Mutating a minibinder against ribosomal protein uS9

The target was the bacterial small ribosomal subunit protein uS9.

Target sequence: MQETKEKFIQKTGRRKTAIARVRLLKPGKGHIIVNEQPVDHYFSDIYRAENHILKPLILVGLDKKFDLSIKVEGGGKNAQIDAIKLAIARTIISYDEKYKTTLKKEGFLTRDSRMKERKKYGLKRARKAPQFRKR

Starting binder sequence: EEYDYSPDELAKMMLGDYVPPEGLESPEAQRLRRELVEAAERGDEEEVKRIARELFKLAKGPDYPPSEETLAKIASFGKFLVRVRALDEAERQ

A model of the two together, with the target as the first chain:
Amino acid sequence: MQETKEKFIQKTGRRKTAIARVRLLKPGKGHIIVNEQPVDHYFSDIYRAENHILKPLILVGLDKKFDLSIKVEGGGKNAQIDAIKLAIARTIISYDEKYKTTLKKEGFLTRDSRMKERKKYGLKRARKAPQFRKR
Amino acid sequence: EEYDYSPDELAKMMLGDYVPPEGLESPEAQRLRRELVEAAERGDEEEVKRIARELFKLAKGPDYPPSEETLAKIASFGKFLVRVRALDEAERQ
């Protein structure tokens, strides 16, 4: 069988020392693989990692139309997720530029996430309210 | 009492090139996982579903068979993995 020229979009994203390469595959069903592993296996220590990775696609309503093949290296796992999200946002724009304004408004197109981190930190402090421990 | 594995967890674990999950480490389970991958590579969805049922049985026992929706997701994930592996191989050449 000839080497098929599968139609896909590949972009990179960076956060600190983390580098992500993402292939957006069409058609797809919302499947994801990271470094040859399921998301929950590779990011086993990060709560709801798959949801975080999918946010740019969910925002624009494309999360079930594509599959994602992700290679990531460098940095810590949280930085890797941020790099992946930037790379995904770039694939969405390459797919159709009409999504650029929405993705930019929600902060998915900046490698500097200090503004986003402060908002997350504020929300996280609200979530960090003491939990009753059953004894 | 019986918590089901999520369809995505089992599909990813059964078809991935990573350490098998607890309960699927036996030589029989390992052989079935290899056969599952081979069936997925052939595009034999019915064989993928048959082997997935056997792996569920080994992991959870006979009383909790997977739903048809779970089996369809496993077959779909298998197609996805075959695509990814072909793309990765093309990149290395």
């Amino acid at each position: 069988m000839q080497e098929t020229k599968e139609k896909f979009i590949q972009k990179t994203g960076r956060r600190k020392t983390a580098i992500a390469r993402v292939r957006l595959l069409k058609p797809g069903k919302g499947h994801i693989i990271v470094n040859e592993q399921p998301v929950d296996h590779y990011f086993s220590d990060i709560y709801r990692a798959e949801n975080h990775i999918l946010k740019p696609l969910i925002l624009v309503g494309l999360d079930k139309k594509f599959d994602l093949s992700i290679k990531v290296e460098g940095g810590g796992k949280n930085a890797q997720i941020d790099a992946i999200k930037l790379a995904i946002a770039r694939t969405i724009i390459s797919y159709d530029e009409k999504y650029k304004t929405t993705l930019k408004k929600e902060g998915f197109l900046t490698r500097d996430s200090r503004m986003k981190e402060r908002k997350k930190y504020g929300l996280k402090r609200a979530r960090k309210a003491p939990q009753f421990r059953k004894r | 009492e019986e918590y089901d594995y999520s369809p995505d967890e089992l599909a990813k674990m059964m078809l991935g090139d990573y350490v098998p999950p607890e309960g699927l480490e036996s030589p029989e389970a390992q052989r079935l996982r290899r056969e599952l991958v081979e069936a997925a590579e052939r595009g034999d969805e019915e064989e993928v579903k048959r082997i997935a049922r056997e792996l569920f049985k080994l992991a959870k026992g006979p009383d909790y068979p997977p739903s048809e929706e779970t089996l369809a997701k496993i077959a779909s994930f298998g197609k996805f993995l075959v695509r990814v592996r072909a793309l990765d191989e093309a990149e290395r050449q």

All structures and changes in binding described here were computational predictions, not experimental observations.

Candidate 1 combined M13L in the binder's first helix with S76D, L81N and R83P in its fourth. M13 and L81 had grazed the target's P38 and I33, respectively, and S76 had hydrogen-bonded to its H31. R83 had formed a salt bridge with target E6, leaned on L25 and bonded to the backbone of K26 and P27. Predicted affinity was far lower, and the starting design remained the parent sequence. No reliable binding arrangement emerged. Proline cannot make arginine's bonds and may have distorted the helix, though any of the mutations could have contributed.

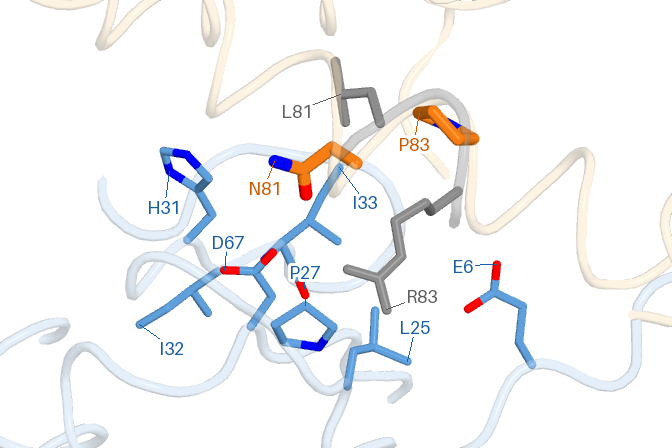
R83P and L81N, overlaid on the parent's pose near target E6, L25, P27 and I33, with old side chains gray, new ones orange and target residues blue. In every panel, a dashed line is a polar contact in that particular model; some don't hold up in repeat predictions, and the text doesn't count them.

Candidate 2 carried S76H, F80V, L87V and E91D along the fourth helix. S76 had bonded to target H31, while F80 had nestled among target L25, H31, I32, I33, D67 and L68. L87 had rested against target E6, F8, R23 and L25, and E91 had paired with target R21 and R23. The candidate scored far below the parent sequence and could not be placed with confidence. The shorter side chains at 80, 87 and 91 plausibly fell short of their partners.

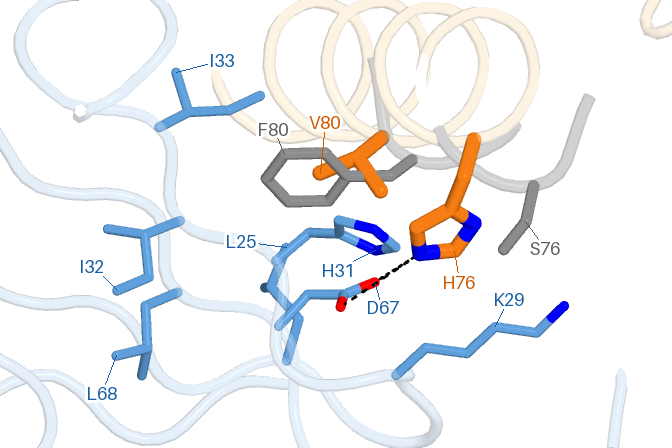
F80V and S76H, with target L25, H31, I32, I33, D67 and L68.

Candidate 3 introduced Y18I, F77E, F80S and Q93M. The loop residue Y18 had lain against target P38 and H41, F77 had touched target H31, and F80 had covered the largely nonpolar patch around target I32. The terminal Q93 had only brushed target E3. This was a much poorer predicted binder, with no well-defined position on the target. Losing so much aromatic surface was a likely cause.

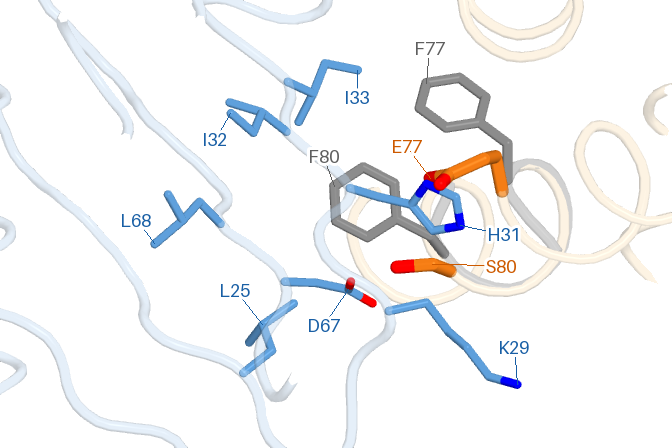
F80S and F77E, overlaid on the parent's pose beside target L25, H31, I32 and I33.

Candidate 4 altered the fourth helix with R83I, V84E, L87A and D88T. R83 had made a salt bridge to target E6, and D88 to target R23 and K71. V84 had sat against target I33 and S69, and L87 against the surface around target F8. The mutations were expected to reduce affinity sharply, and the modelled complex was uncertain. Removing charge pairs, shrinking a leucine and putting a carboxylate beside an isoleucine could each have been costly.

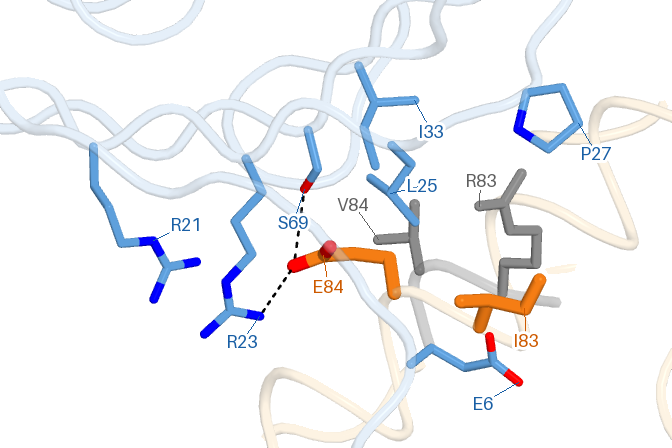
V84E and R83I, with target E6, L25, I33 and S69.

Candidate 5 paired K12R, at a first-helix site with no lasting target contact, with S76P, at the serine bonded to target H31. It scored below the parent sequence. P76 only skimmed H31, and the binder shifted: F77 reached target I33 and P38, and L81 reached target E36, but F80 left target L68 and R83 lost its bond to target K26. Proline's lack of a hydroxyl, or its strain on the helix, may have caused the slippage.

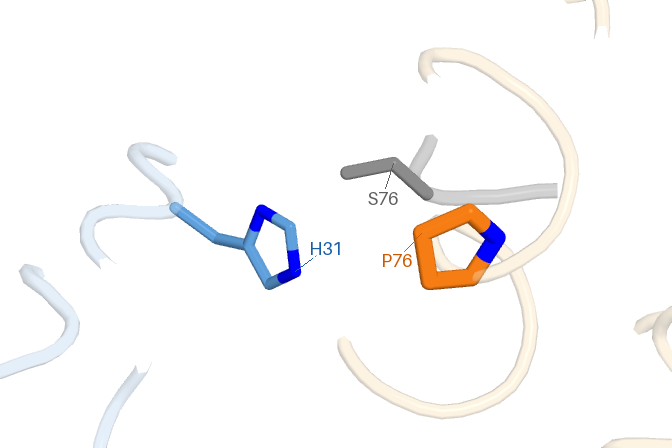
S76P beside target H31, with the parent binder overlaid on the new pose.

Candidate 6 contained S76N and R83Y, replacing the hydrogen-bond partner of target H31 and the salt-bridge partner of target E6. Predicted affinity was lower. N76 hardly met H31, and Y83 kept only the contact with target L25. As the binder moved, its P7 met target D40, and F77 traded target H31 for I33 and Q37. The new packing apparently did not repay the lost polar bonds.

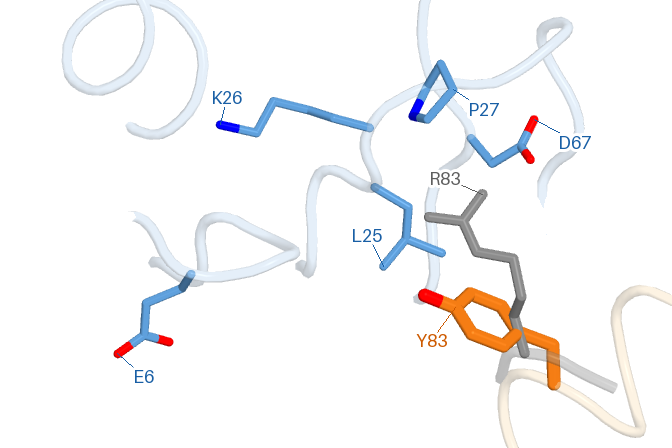
R83Y, with target E6, L25, K26 and P27.

Candidate 7 made the mutations E1Q and F77K. The N-terminal E1 had no consistent partner, and F77 had leaned on target H31. The pair was expected to enhance affinity, and this candidate became the parent sequence. Q1 stayed free, while K77 still lay against H31 and also hydrogen-bonded to it through the binder's backbone. Binder M13 gained contact with target I33. A flexible lysine may have let the helix settle more closely, although its effect was not separated from that of E1Q.

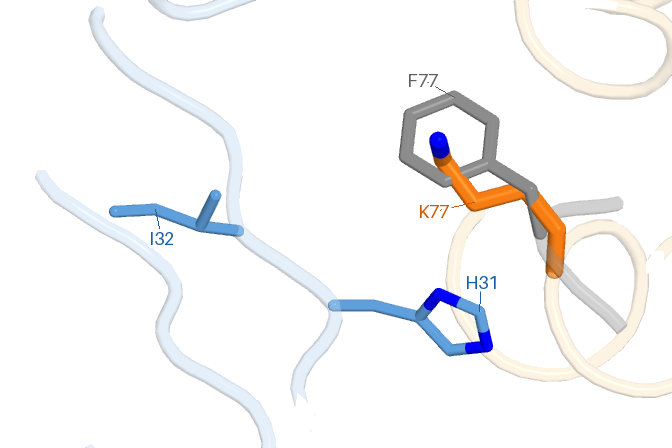
F77K, with target H31 and I32.

Candidate 8 added D4G, Y5F, R33K and I74V. In the binder's N-terminal loop, D4 had grazed target E36, and Y5 had rested on target I33 and E36. The binder's helical R33 and I74 had no persistent target contacts. The result was a better predicted binder, and all four mutations were carried forward. Contacts at these positions were unchanged, but binder Y3 now met target Q37. Glycine may have helped by freeing the loop and removing a negative charge near E36, though no mutation was tested alone.

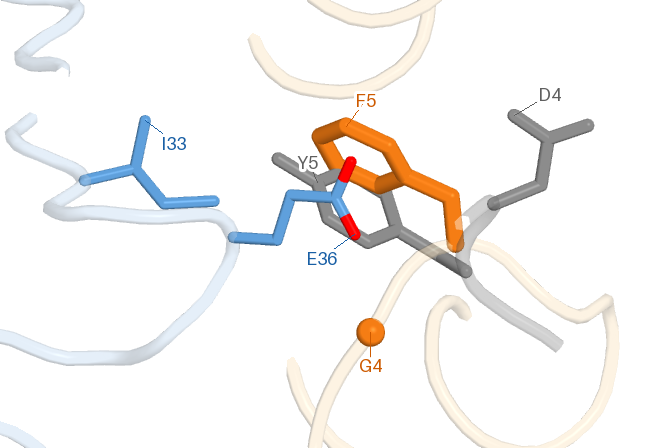
Y5F and D4G, with target I33 and E36.

Candidate 9 combined G4P, F80S, R83K and D88N. G4 had lightly touched target E36, and F80 had filled the patch around target I32. R83 had engaged target E6, L25 and the backbone of K7 and K26, while D88 had paired with target R23 and K71. Predicted affinity was much lower, and no dependable binding mode was found. Serine could not replace the ring's bulk, and even the conservative changes probably cost something, since lysine offers fewer hydrogen bonds than arginine and asparagine has no charge.

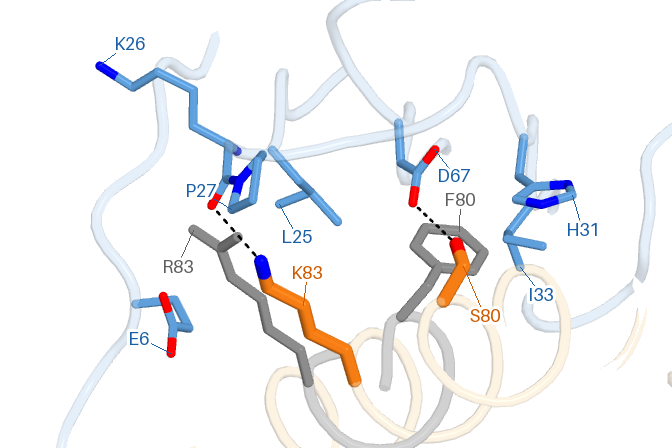
F80S and R83K, with target E6, L25, K26, H31 and I33.

Candidate 10 introduced D88W and E91W near the end of the fourth helix. D88 had formed salt bridges with target R23 and K71, and E91 with target R21 and R23. It scored far below the parent sequence. W88 lay against K71 and W91 against R23, but the salt bridges were gone and binder L87 lost touch with R23. This basic patch seemed to favor complementary charge over aromatic bulk.

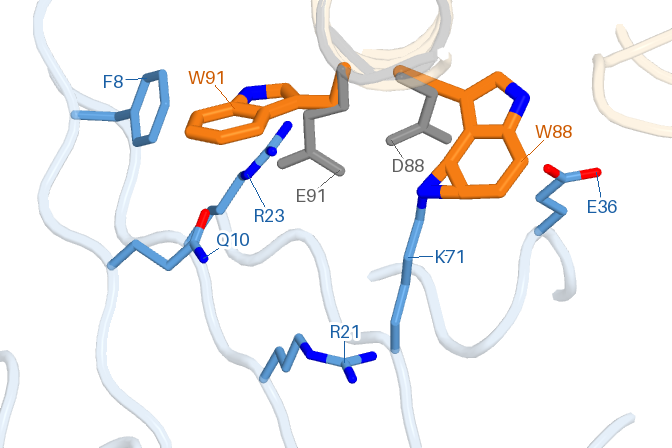
D88W and E91W, with target R21, R23, E36 and K71.

Candidate 11 carried Q1D and F80Q. Q1 had no stable contact, whereas F80 had been surrounded by target L25, H31, I32, I33, D67 and L68. The mutations were expected to reduce affinity greatly, and the binder's placement became uncertain. Exchanging the ring for a polar amide was the likelier cause, though a cost from the acidic residue at position 1 could not be excluded.

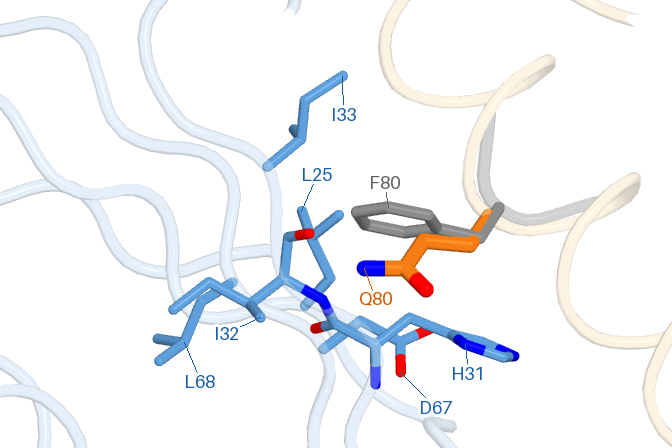
F80Q, overlaid on the parent's pose among target L25, H31, I32, I33, D67 and L68.

Candidate 12 had the single mutation M13F, at a first-helix residue that had fitted against target I33 and P38. Predicted affinity was far lower. F13 made no lasting target contact, and binder Y3 lost target Q37, although R83 gained a bond to the backbone of target P27. The rigid ring probably could not fit where the slender, flexible methionine had.

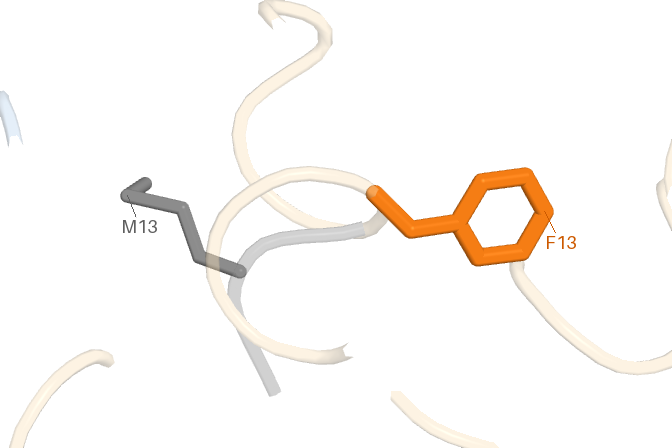
M13F, with the parent binder overlaid on the new pose and no target residue near enough to draw.

Candidate 13 brought together Q1S, M13V, K77A and L87Y. Q1 had been free of the target, M13 had touched its I33 and P38, K77 its H31, and L87 its F8 and R23. This was a far poorer predicted binder. V13 scarcely reached methionine's partners, and A77 kept only the backbone hydrogen bond. Y87 added target K7 and L25, and R83 bonded to target P27, but R83 lost its salt bridge to target E6 and Y3 lost target Q37. Those losses and the thinner packing at 13 and 77 may have outweighed the gains.

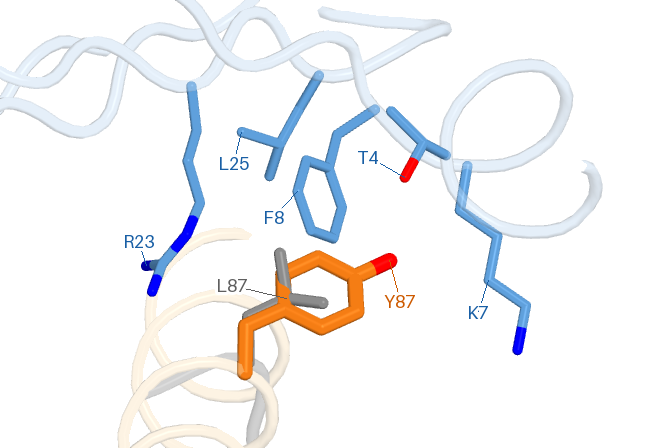
L87Y, with target K7, F8, R23 and L25.

Candidate 14 substituted amides through R83N and L87Q. R83 had held target E6, L25 and the backbone of K7 and K26, and L87 had covered target F8 and R23. The candidate scored below the parent sequence. N83 merely brushed target T4 and L25, and Q87 retained only F8, while binder R92 formed a salt bridge with target E36. Asparagine presumably lacked the reach and charge to sustain arginine's network.

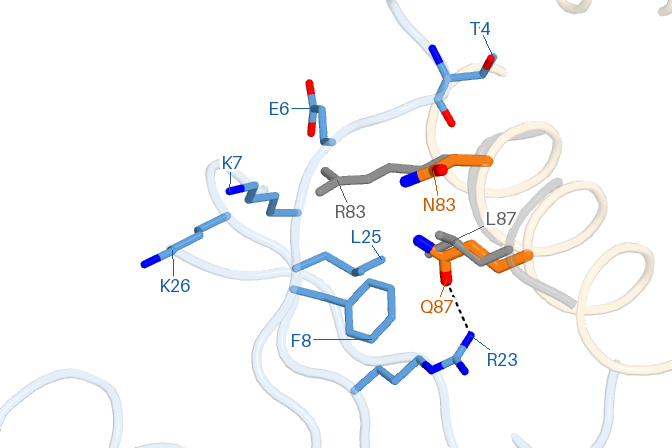
R83N and L87Q, with target T4, E6, F8, R23 and L25.

Candidate 15 contained F5Y, K73E, F80R and L87A. F5 had lain on target I33 and E36, and K73 had skimmed target H31. F80 had occupied the patch around target I32, and L87 had met target F8 and R23. Predicted affinity was much lower, with no trustworthy arrangement of the complex. A charge in place of the ring at 80 was a plausible cause, perhaps compounded by the smaller side chain at 87.

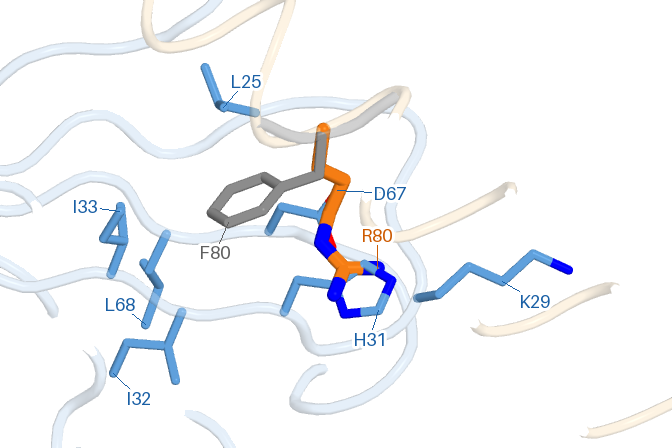
F80R, overlaid on the parent's pose near target L25, H31, I32, I33 and D67.

Candidate 16 made one mutation, E9G, at a first-helix residue with no regular target contact. It scored above the parent sequence and replaced it. G9 also stayed clear of the target, but nearby binder M13 gained contact with target Q37. The contacts did not readily explain the result; removing a charge or loosening the helix may have acted indirectly.

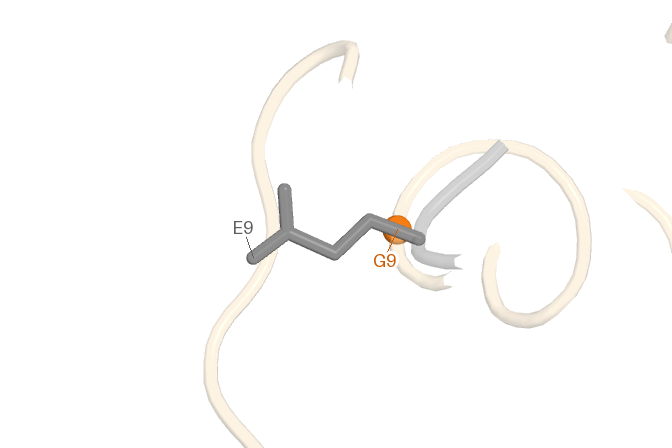
E9G, with no target residue near enough to draw.

Candidate 16 was the best design overall, with a confidently modelled interface and far higher predicted affinity than the start. It carried E1Q, D4G, Y5F, E9G, R33K, I74V and F77K.

Final binder sequence: QEYGFSPDGLAKMMLGDYVPPEGLESPEAQRLKRELVEAAERGDEEEVKRIARELFKLAKGPDYPPSEETLAKVASKGKFLVRVRALDEAERQ

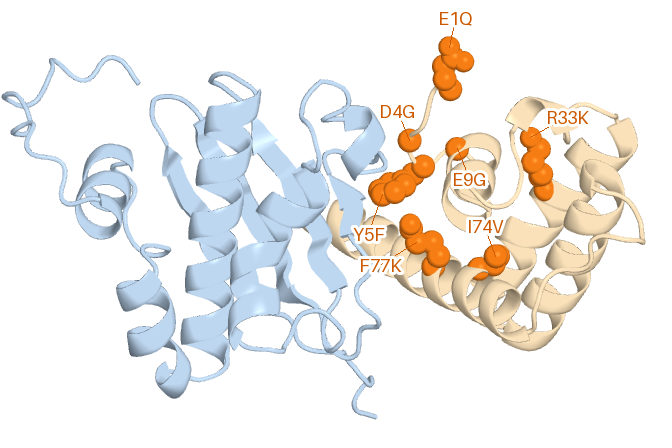
The whole final complex, with the target pale blue, the binder pale orange and side chains that differ from the start as orange spheres.

The predictions favored keeping the core of the fourth helix's binding face. At its center was phenylalanine at 80, against target L25, H31, I32, I33, D67 and L68. Every candidate with a smaller, polar or charged residue there lost a reliable binding mode, though each also carried other mutations. Around it, the favored design had serine at 76 bonded to target H31, lysine at 77 alongside, and arginine at 83 reaching target E6 and nearby backbone. The aliphatic V84 met target I33 and S69, and L87 met target F8 and R23. The acidic D88 and E91 both paired with target R23, and D88 also with K71.

The predicted gains came from the edges of this face and from outside it. In the final model, a flexible methionine at 13 fitted against target I33, Q37 and P38. The aromatic Y3 and F5 lay along the same stretch, while the backbones of Q1 and G4 bonded to target H41 and E36, respectively. Each accepted candidate removed an acidic residue near the binder's N-terminus, although only E9G was tested alone. The predictions argued against phenylalanine at 13, proline in the fourth helix, tryptophans in place of the acidic pair, and combinations that gave up S76, F80, R83 or L87.